Engineer: The target is a P27 family phage terminase small subunit from Brochothrix thermosphacta: MANNKKLLSATSKNYTKEEIESKQEIENKLHAFEKLDSNIKPPHYLDTMGKNEWNRVVPLLQDLPISNLDYHLIAQYCNWYSVWRKSWQDVKKNKATLIEENSSGIKTKKINPDFTVMEKATTQLMRISNELGMTISSRMRLVDVSEDEEDDPFA

The starting binder is: SREDAVMMMILLMLIDDGLSPAEVTYDVDDDGELSITNDESGEDVSFEVSEKEVEYLKANGFDLERVSN

Predicted structure:
């Protein structure tokens, strides 16, 4: 996929020997952070949902300058997505706000703990997306792949 | 920002349920409780939002209706 970071090997321009050596040195530093292969398998510690998200999102990230050092960040993104989705499935069944009634008939409102987990997971997903260099538009494409045809489906 | 996180959470909820913005209704009451209702099923989810979050959602195209409780 996108293994090009505007490197010297992708250009046809004539350069002096010193310019070539400087650009090659930059290229070598980037090789120390091997570009993430789009076929790289998810970490074994991810659960099934996390692995499914890994397989969905890694191809979508190929337009970014990501490397093997970002492997852990992407894995954490997938893990937080799994946490988010499991909590959301519970919230759909049990509601985000619970009404509890004591023995005196007094009703109180209580936040479903799984909704709190959803909020925290969403915050972590946003943080990791920013660390990977994703824009708000790019993050929206990750959540709505059905509109990928338009390049910029959201305002 | 916290406003971005709230918006992202709502979008993730819609996508996971396969809903478009046209298929839900957004209501916010006097206590700051946002309700997101699936117009077809009638199922909803509600949680508290600040006025700052309400204005942010409006600025980003969410059609929030103020309701009195």
């Amino acid at each position: 996929m996108a293994n090009n970071k505007k490197l010297l090997s992708a250009t046809s321009k004539n350069y002096t020997k010193e310019e070539i050596e400087s650009k090659q040195e930059i290229e070598n530093k980037l090789h120390a952070f091997e570009k993430l292969d789009s076929n790289i398998k998810p970490p074994h510690y991810l659960d099934t949902m996390g692995k499914n998200e890994w397989n969905r999102v890694v191809p979508l990230l190929q337009d970014l300058p990501i490397s093997n050092l970002d492997y852990h960040l992407i894995a954490q993104y997938c893990n937080w997505y799994s946490v988010w989705r499991k909590s959301w499935q519970d919230v759909k069944k049990n509601k985000a706000t619970l009404i509890e009634e004591n023995s005196s008939g007094i009703k109180t409102k209580k936040i479903n703990p799984d909704f709190t987990v959803m909020e925290k997971a969403t915050t972590q997903l946003m943080r990791i997306s920013n660390e990977l260099g994703m824009t708000i538009s790019s993050r929206m494409r990750l959540v709505d792949v059905s509109e990928d045809e338009e390049d910029d489906p959201f305002a | 920002s916290r406003e971005d996180a709230v918006m992202m959470m709502i979008l993730l909820m819609l996508i996971d349920d396969g809903l478009s913005p046209a298929e839900v209704t957004y209501d916010v009451d006097d206590d700051g409780e946002l309700s997101i209702t699936n117009d077809e099923s009638g199922e909803d989810v509600s949680f508290e939002v600040s006025e700052k979050e309400v204005e942010y959602l409006k600025a980003n195209g969410f059609d929030l209706e103020r309701v009195s409780n």

How does it sit?

Analyst: Mainly through its first helix, which lies against target helices bearing Trp84, Trp88, Phe115, Met118, Thr122 and Met126. Binder Asp16 forms salt bridges with target Arg85 and Lys92, and the binder's third strand adds hydrophobic contacts. All structures and outcomes here are computed, not measured.

Engineer: Binder Met13, in the first helix, rests against target Trp84, Trp88 and Met118. In what direction, if any, would Met13Trp move binding?

Analyst: Downward, by prediction. No reliable bound arrangement emerges, perhaps because a rigid indole cannot fit where flexible methionine does. The start remains our reference, the best design so far.

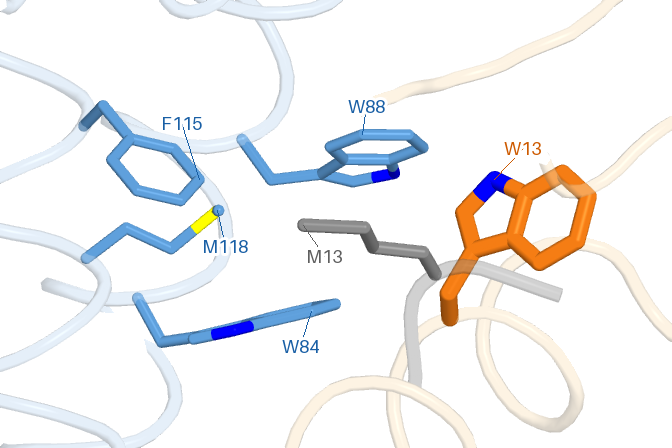
Met13Trp, with the old side chain gray, the new orange, and target Trp84, Trp88, Phe115 and Met118 blue. The close-ups each come from a single predicted structure, whose polar contacts are dashed; only those that persist from model to model count as bonds in the text.

Engineer: Binder Ser46, on the third strand, grazes target Ala96 and Thr97. How would Ser46Leu change the interaction?

Analyst: It is predicted to weaken it greatly. The binder's placement becomes uncertain, which such light contacts don't explain.

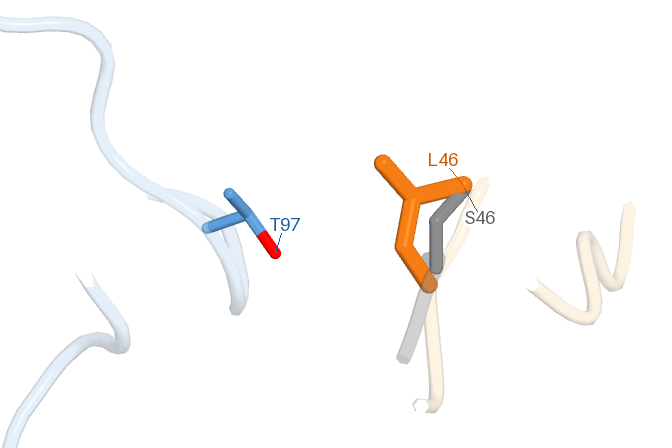
Ser46Leu overlaid on the reference pose, near target Thr97.

Engineer: Binder Leu12 leans on target Trp84. Tell me plainly whether Leu12Phe helps or harms binding.

Analyst: Harms, the prediction says. No convincing complex forms; a stiff ring may be too broad for the space beside that tryptophan.

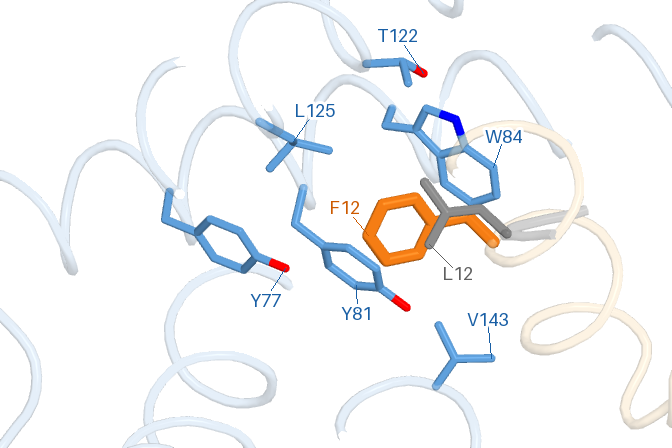
Leu12Phe among target Tyr77, Tyr81, Trp84, Thr122, Leu125 and Val143.

Engineer: At that same contact with target Trp84, which way, if any, would Leu12Met move binding?

Analyst: Upward, as modelled. Met12 keeps that contact and also reaches target Leu125 and Val143, probably because its unbranched chain can bend into the hydrophobic space. This design becomes the reference.

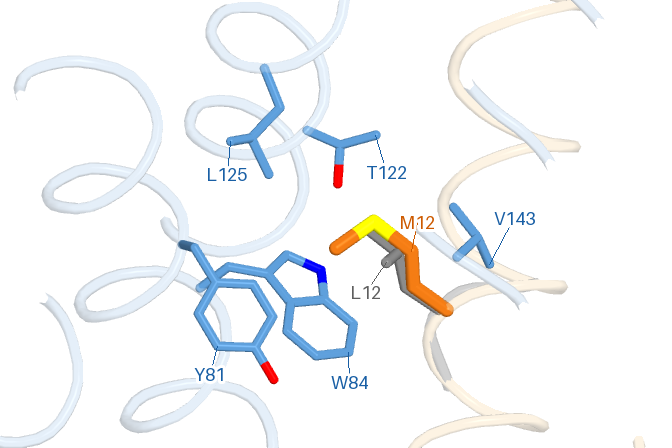
Leu12Met among target Tyr81, Trp84, Thr122, Leu125 and Val143.

Engineer: Binder Asp4, early in the helix, lies against target Met126. What would Asp4Leu do to the interaction?

Analyst: It is expected to weaken it sharply, leaving no dependable pose. Leucine beside methionine sounds compatible, so the contact offers no clear explanation.

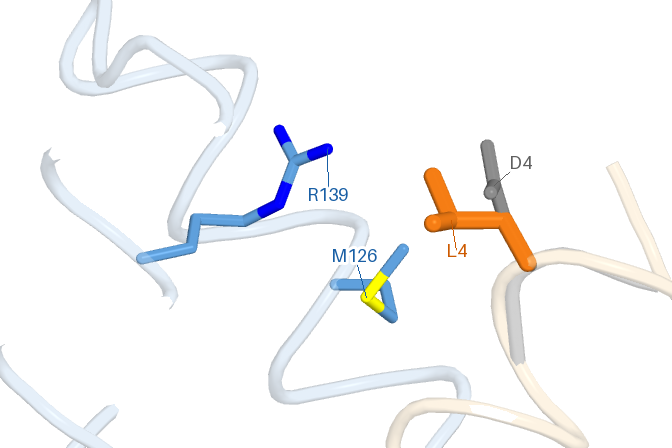
Asp4Leu overlaid on the reference pose, near target Met126 and Arg139.

Engineer: Binder Met8 touches target Thr122, Met126, Arg139 and Val143, while binder Phe47 meets target Phe115. Do Met8Gln and Phe47Tyr together help or harm?

Analyst: They harm predicted binding badly, and the binder cannot be placed with confidence. Both add polarity at packed positions, which may be costly, but their effects can't be separated.

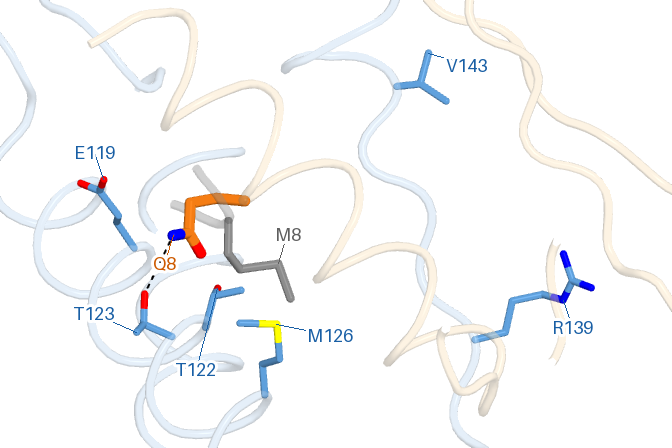
Met8Gln near target Thr122, Met126, Arg139 and Val143.

Engineer: Given those same Met8 contacts, where would Met8Gly alone move binding?

Analyst: Far downward, by prediction. Gly8 only brushes target Thr122 and Met126, the binder shifts, and its Ile15 loses target Val143. Removing the side chain likely leaves a gap, and glycine may also loosen the helix.

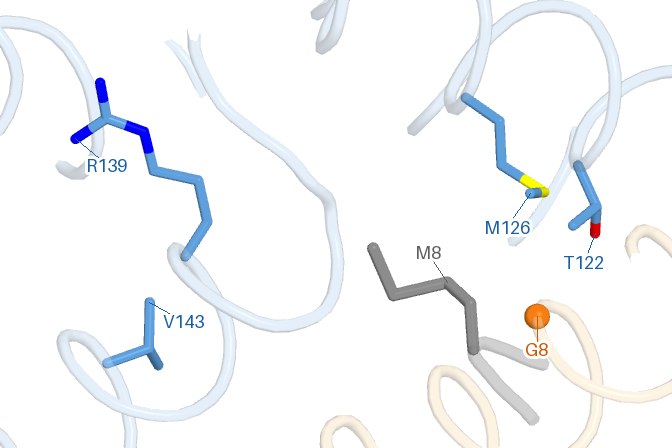
Met8Gly with target Thr122, Met126, Arg139 and Val143.

Engineer: In the reference, binder Met13 sits against target Trp88 and Met118. How would Met13Leu alter the interaction?

Analyst: It would weaken it greatly in the model, with no settled pose. Since tryptophan also loses here, methionine's slender shape seems to matter beyond hydrophobicity.

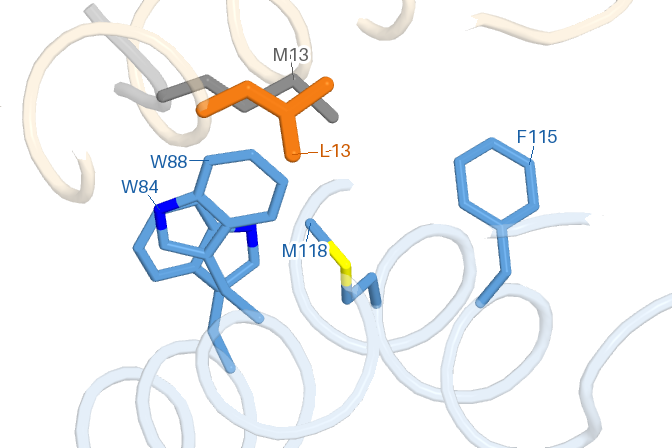
Met13Leu overlaid on the reference pose, with target Trp84, Trp88, Phe115 and Met118.

Engineer: Binder Phe47 reaches from the third strand to target Phe115. Plainly, does Phe47Gln help or harm?

Analyst: It harms computed binding severely. No trustworthy pose remains, plausibly because a polar amide cannot replace the packing between two aromatic rings.

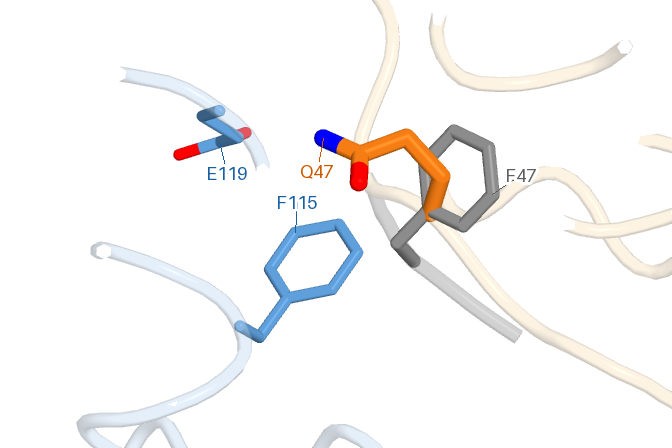
Phe47Gln overlaid on the reference pose, beside target Phe115 and Glu119.

Engineer: Binder Met9 nestles among target Phe115, Met118, Glu119 and Thr122. In what direction, if any, would Met9Gln move binding?

Analyst: Steeply downward, as predicted, and the docking becomes unreliable. Glutamine is similar in length, so the likely cost is burying an amide that prefers water.

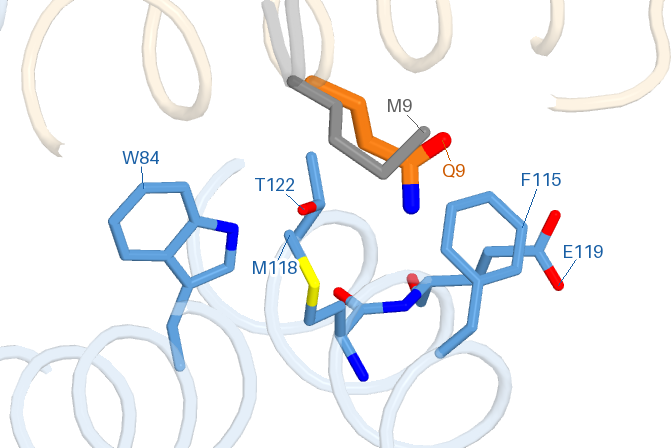
Met9Gln overlaid on the reference pose, among target Phe115, Met118, Glu119 and Thr122.

Engineer: Binder Ala5 just skims target Thr122, Thr123 and Met126. How would Ala5Val change the interaction?

Analyst: It is predicted to strengthen it. Val5 sits snugly against those residues, its extra methyl groups probably filling spare room, although binder Asp16 loses its salt bridge to target Lys92. The reference now carries Val5 and Met12.

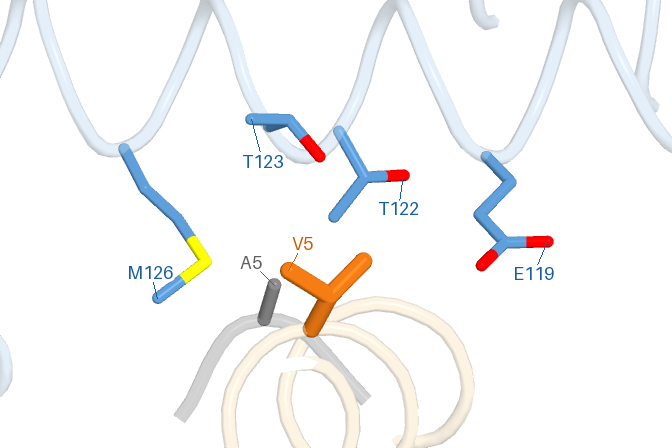
Ala5Val against target Glu119, Thr122, Thr123 and Met126.

Engineer: With binder Val5 against target Thr122, Thr123 and Met126, does Val5Trp help or harm?

Analyst: Harms, and heavily, in the prediction. The binder finds no clear seat, suggesting that tryptophan overfills the gap between the helices.

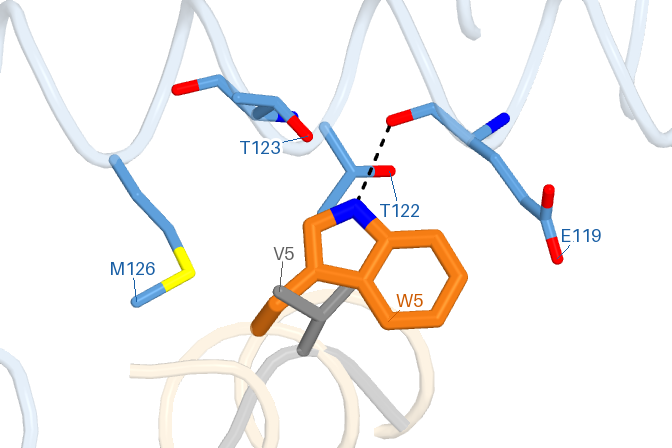
Val5Trp beside target Glu119, Thr122, Thr123 and Met126.

Engineer: Binder Pro21, in a loop, has no lasting contact with the target. Which way, if any, would Pro21Glu move binding?

Analyst: No direction; predicted binding stays about put. Glu21 finds no consistent partner either, which probably explains it. The reference keeps proline.

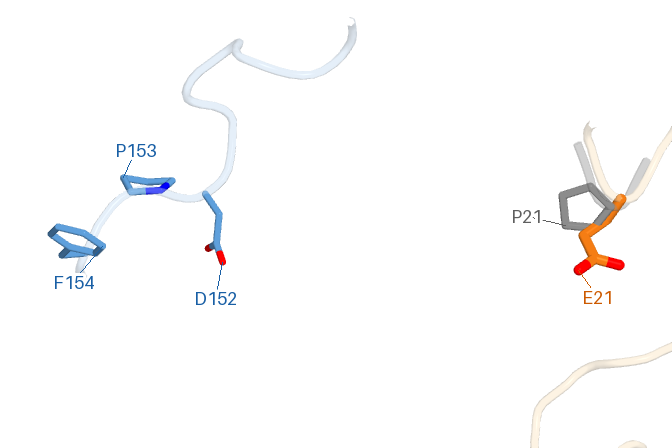
Pro21Glu with target Asp152, Pro153 and Phe154.

Engineer: Back at binder Val5, which meets target Thr122, Thr123 and Met126, how would Val5Tyr affect the interaction?

Analyst: It is expected to weaken it greatly. As with tryptophan, no credible pose appears, so this space seems too tight for a large ring.

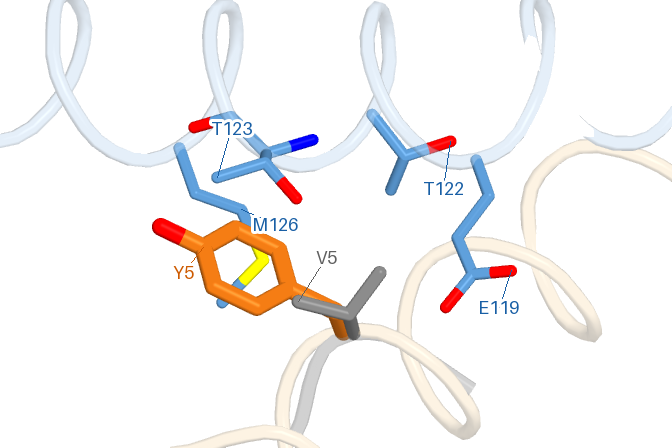
Val5Tyr overlaid on the reference pose, beside target Glu119, Thr122, Thr123 and Met126.

Engineer: Binder Met7 is in the first helix but doesn't consistently touch the target. Does Met7Ala help or harm?

Analyst: Neither, really, by prediction. Ala7 is likewise unengaged, and alanine suits a helix, so presumably little is disturbed. Met7 stays.

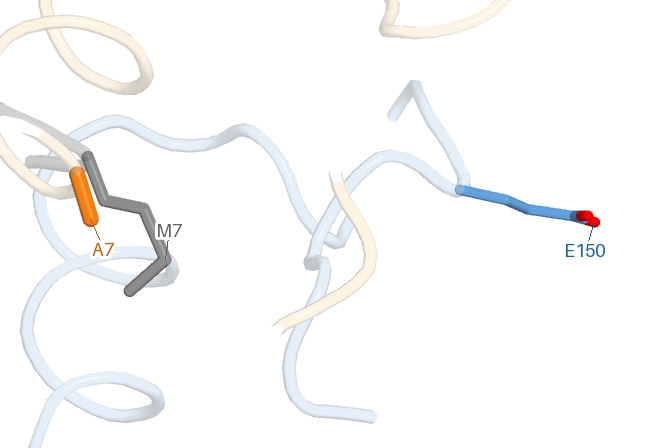
Met7Ala with target Glu150.

Engineer: In the reference, binder Asp4 only grazes target Met126, and binder Ile15 has no persistent target contact. Where would Asp4Pro with Ile15Glu move binding?

Analyst: Upward, as modelled, and both are kept. The pose shifts, with Pro4 still just brushing target Met126. Glu15 forms a salt bridge with target Arg139, lies against target Met140 and Leu142, and hydrogen bonds to the backbone of target Arg141. Those contacts may account for the gain, and proline can suit a helix's first turn, but neither edit is tested alone.

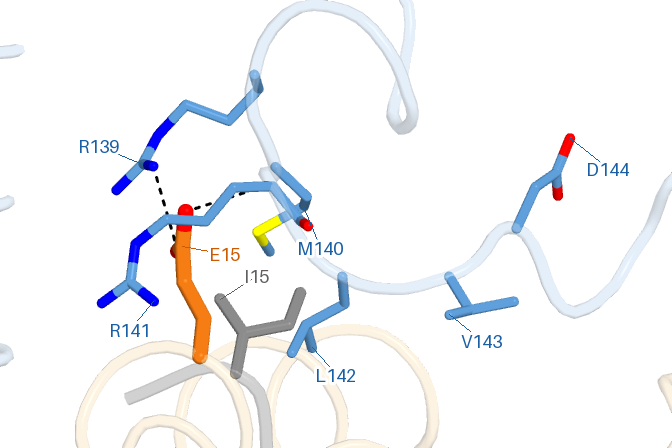
Ile15Glu alongside target Arg139, Met140, Arg141 and Leu142.

Engineer: Which design is best overall?

Analyst: The one combining Asp4Pro, Ala5Val, Leu12Met and Ile15Glu. Its predicted binding is far better than the start's, and its interface is modelled with confidence.

Its sequence is: SREPVVMMMILMMLEDDGLSPAEVTYDVDDDGELSITNDESGEDVSFEVSEKEVEYLKANGFDLERVSN

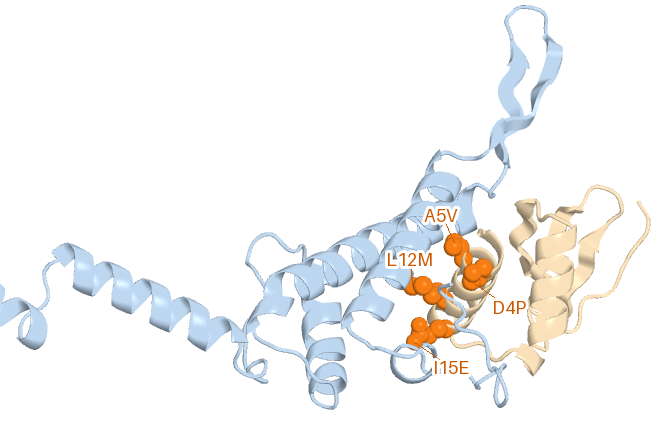
The whole final complex, with the target pale blue, the binder pale orange, and side chains that differ from the start as orange spheres.

Engineer: What does this target want from a binder?

Analyst: The predictions favor a helix with a flexible hydrophobic face. Binder Met8 covers target Thr122, Met126 and Met140, and binder Met9 sits between target Phe115 and Thr122. Binder Met12 reaches target Tyr81, Trp84, Leu125 and Met140, while binder Met13 meets target Trp88 and Met118. Position 5 suits a compact valine. From the strand, binder Phe47 and Val45 rest on target Phe115 and Trp88 respectively.

Complementary charges border that core in the favored design: binder Glu15 pairs with target Arg139, binder Asp16 with target Arg85 and Lys92, binder Asp17 with that same lysine, and binder Arg2 with target Glu119. Their individual contributions are untested.

The predictions disfavor large rings at binder positions 5, 12 and 13, glutamine at 9 or 47, glycine at 8, and leucine at 4, 13 or 46. The edits at 7 and 21, which don't engage the target, make little difference.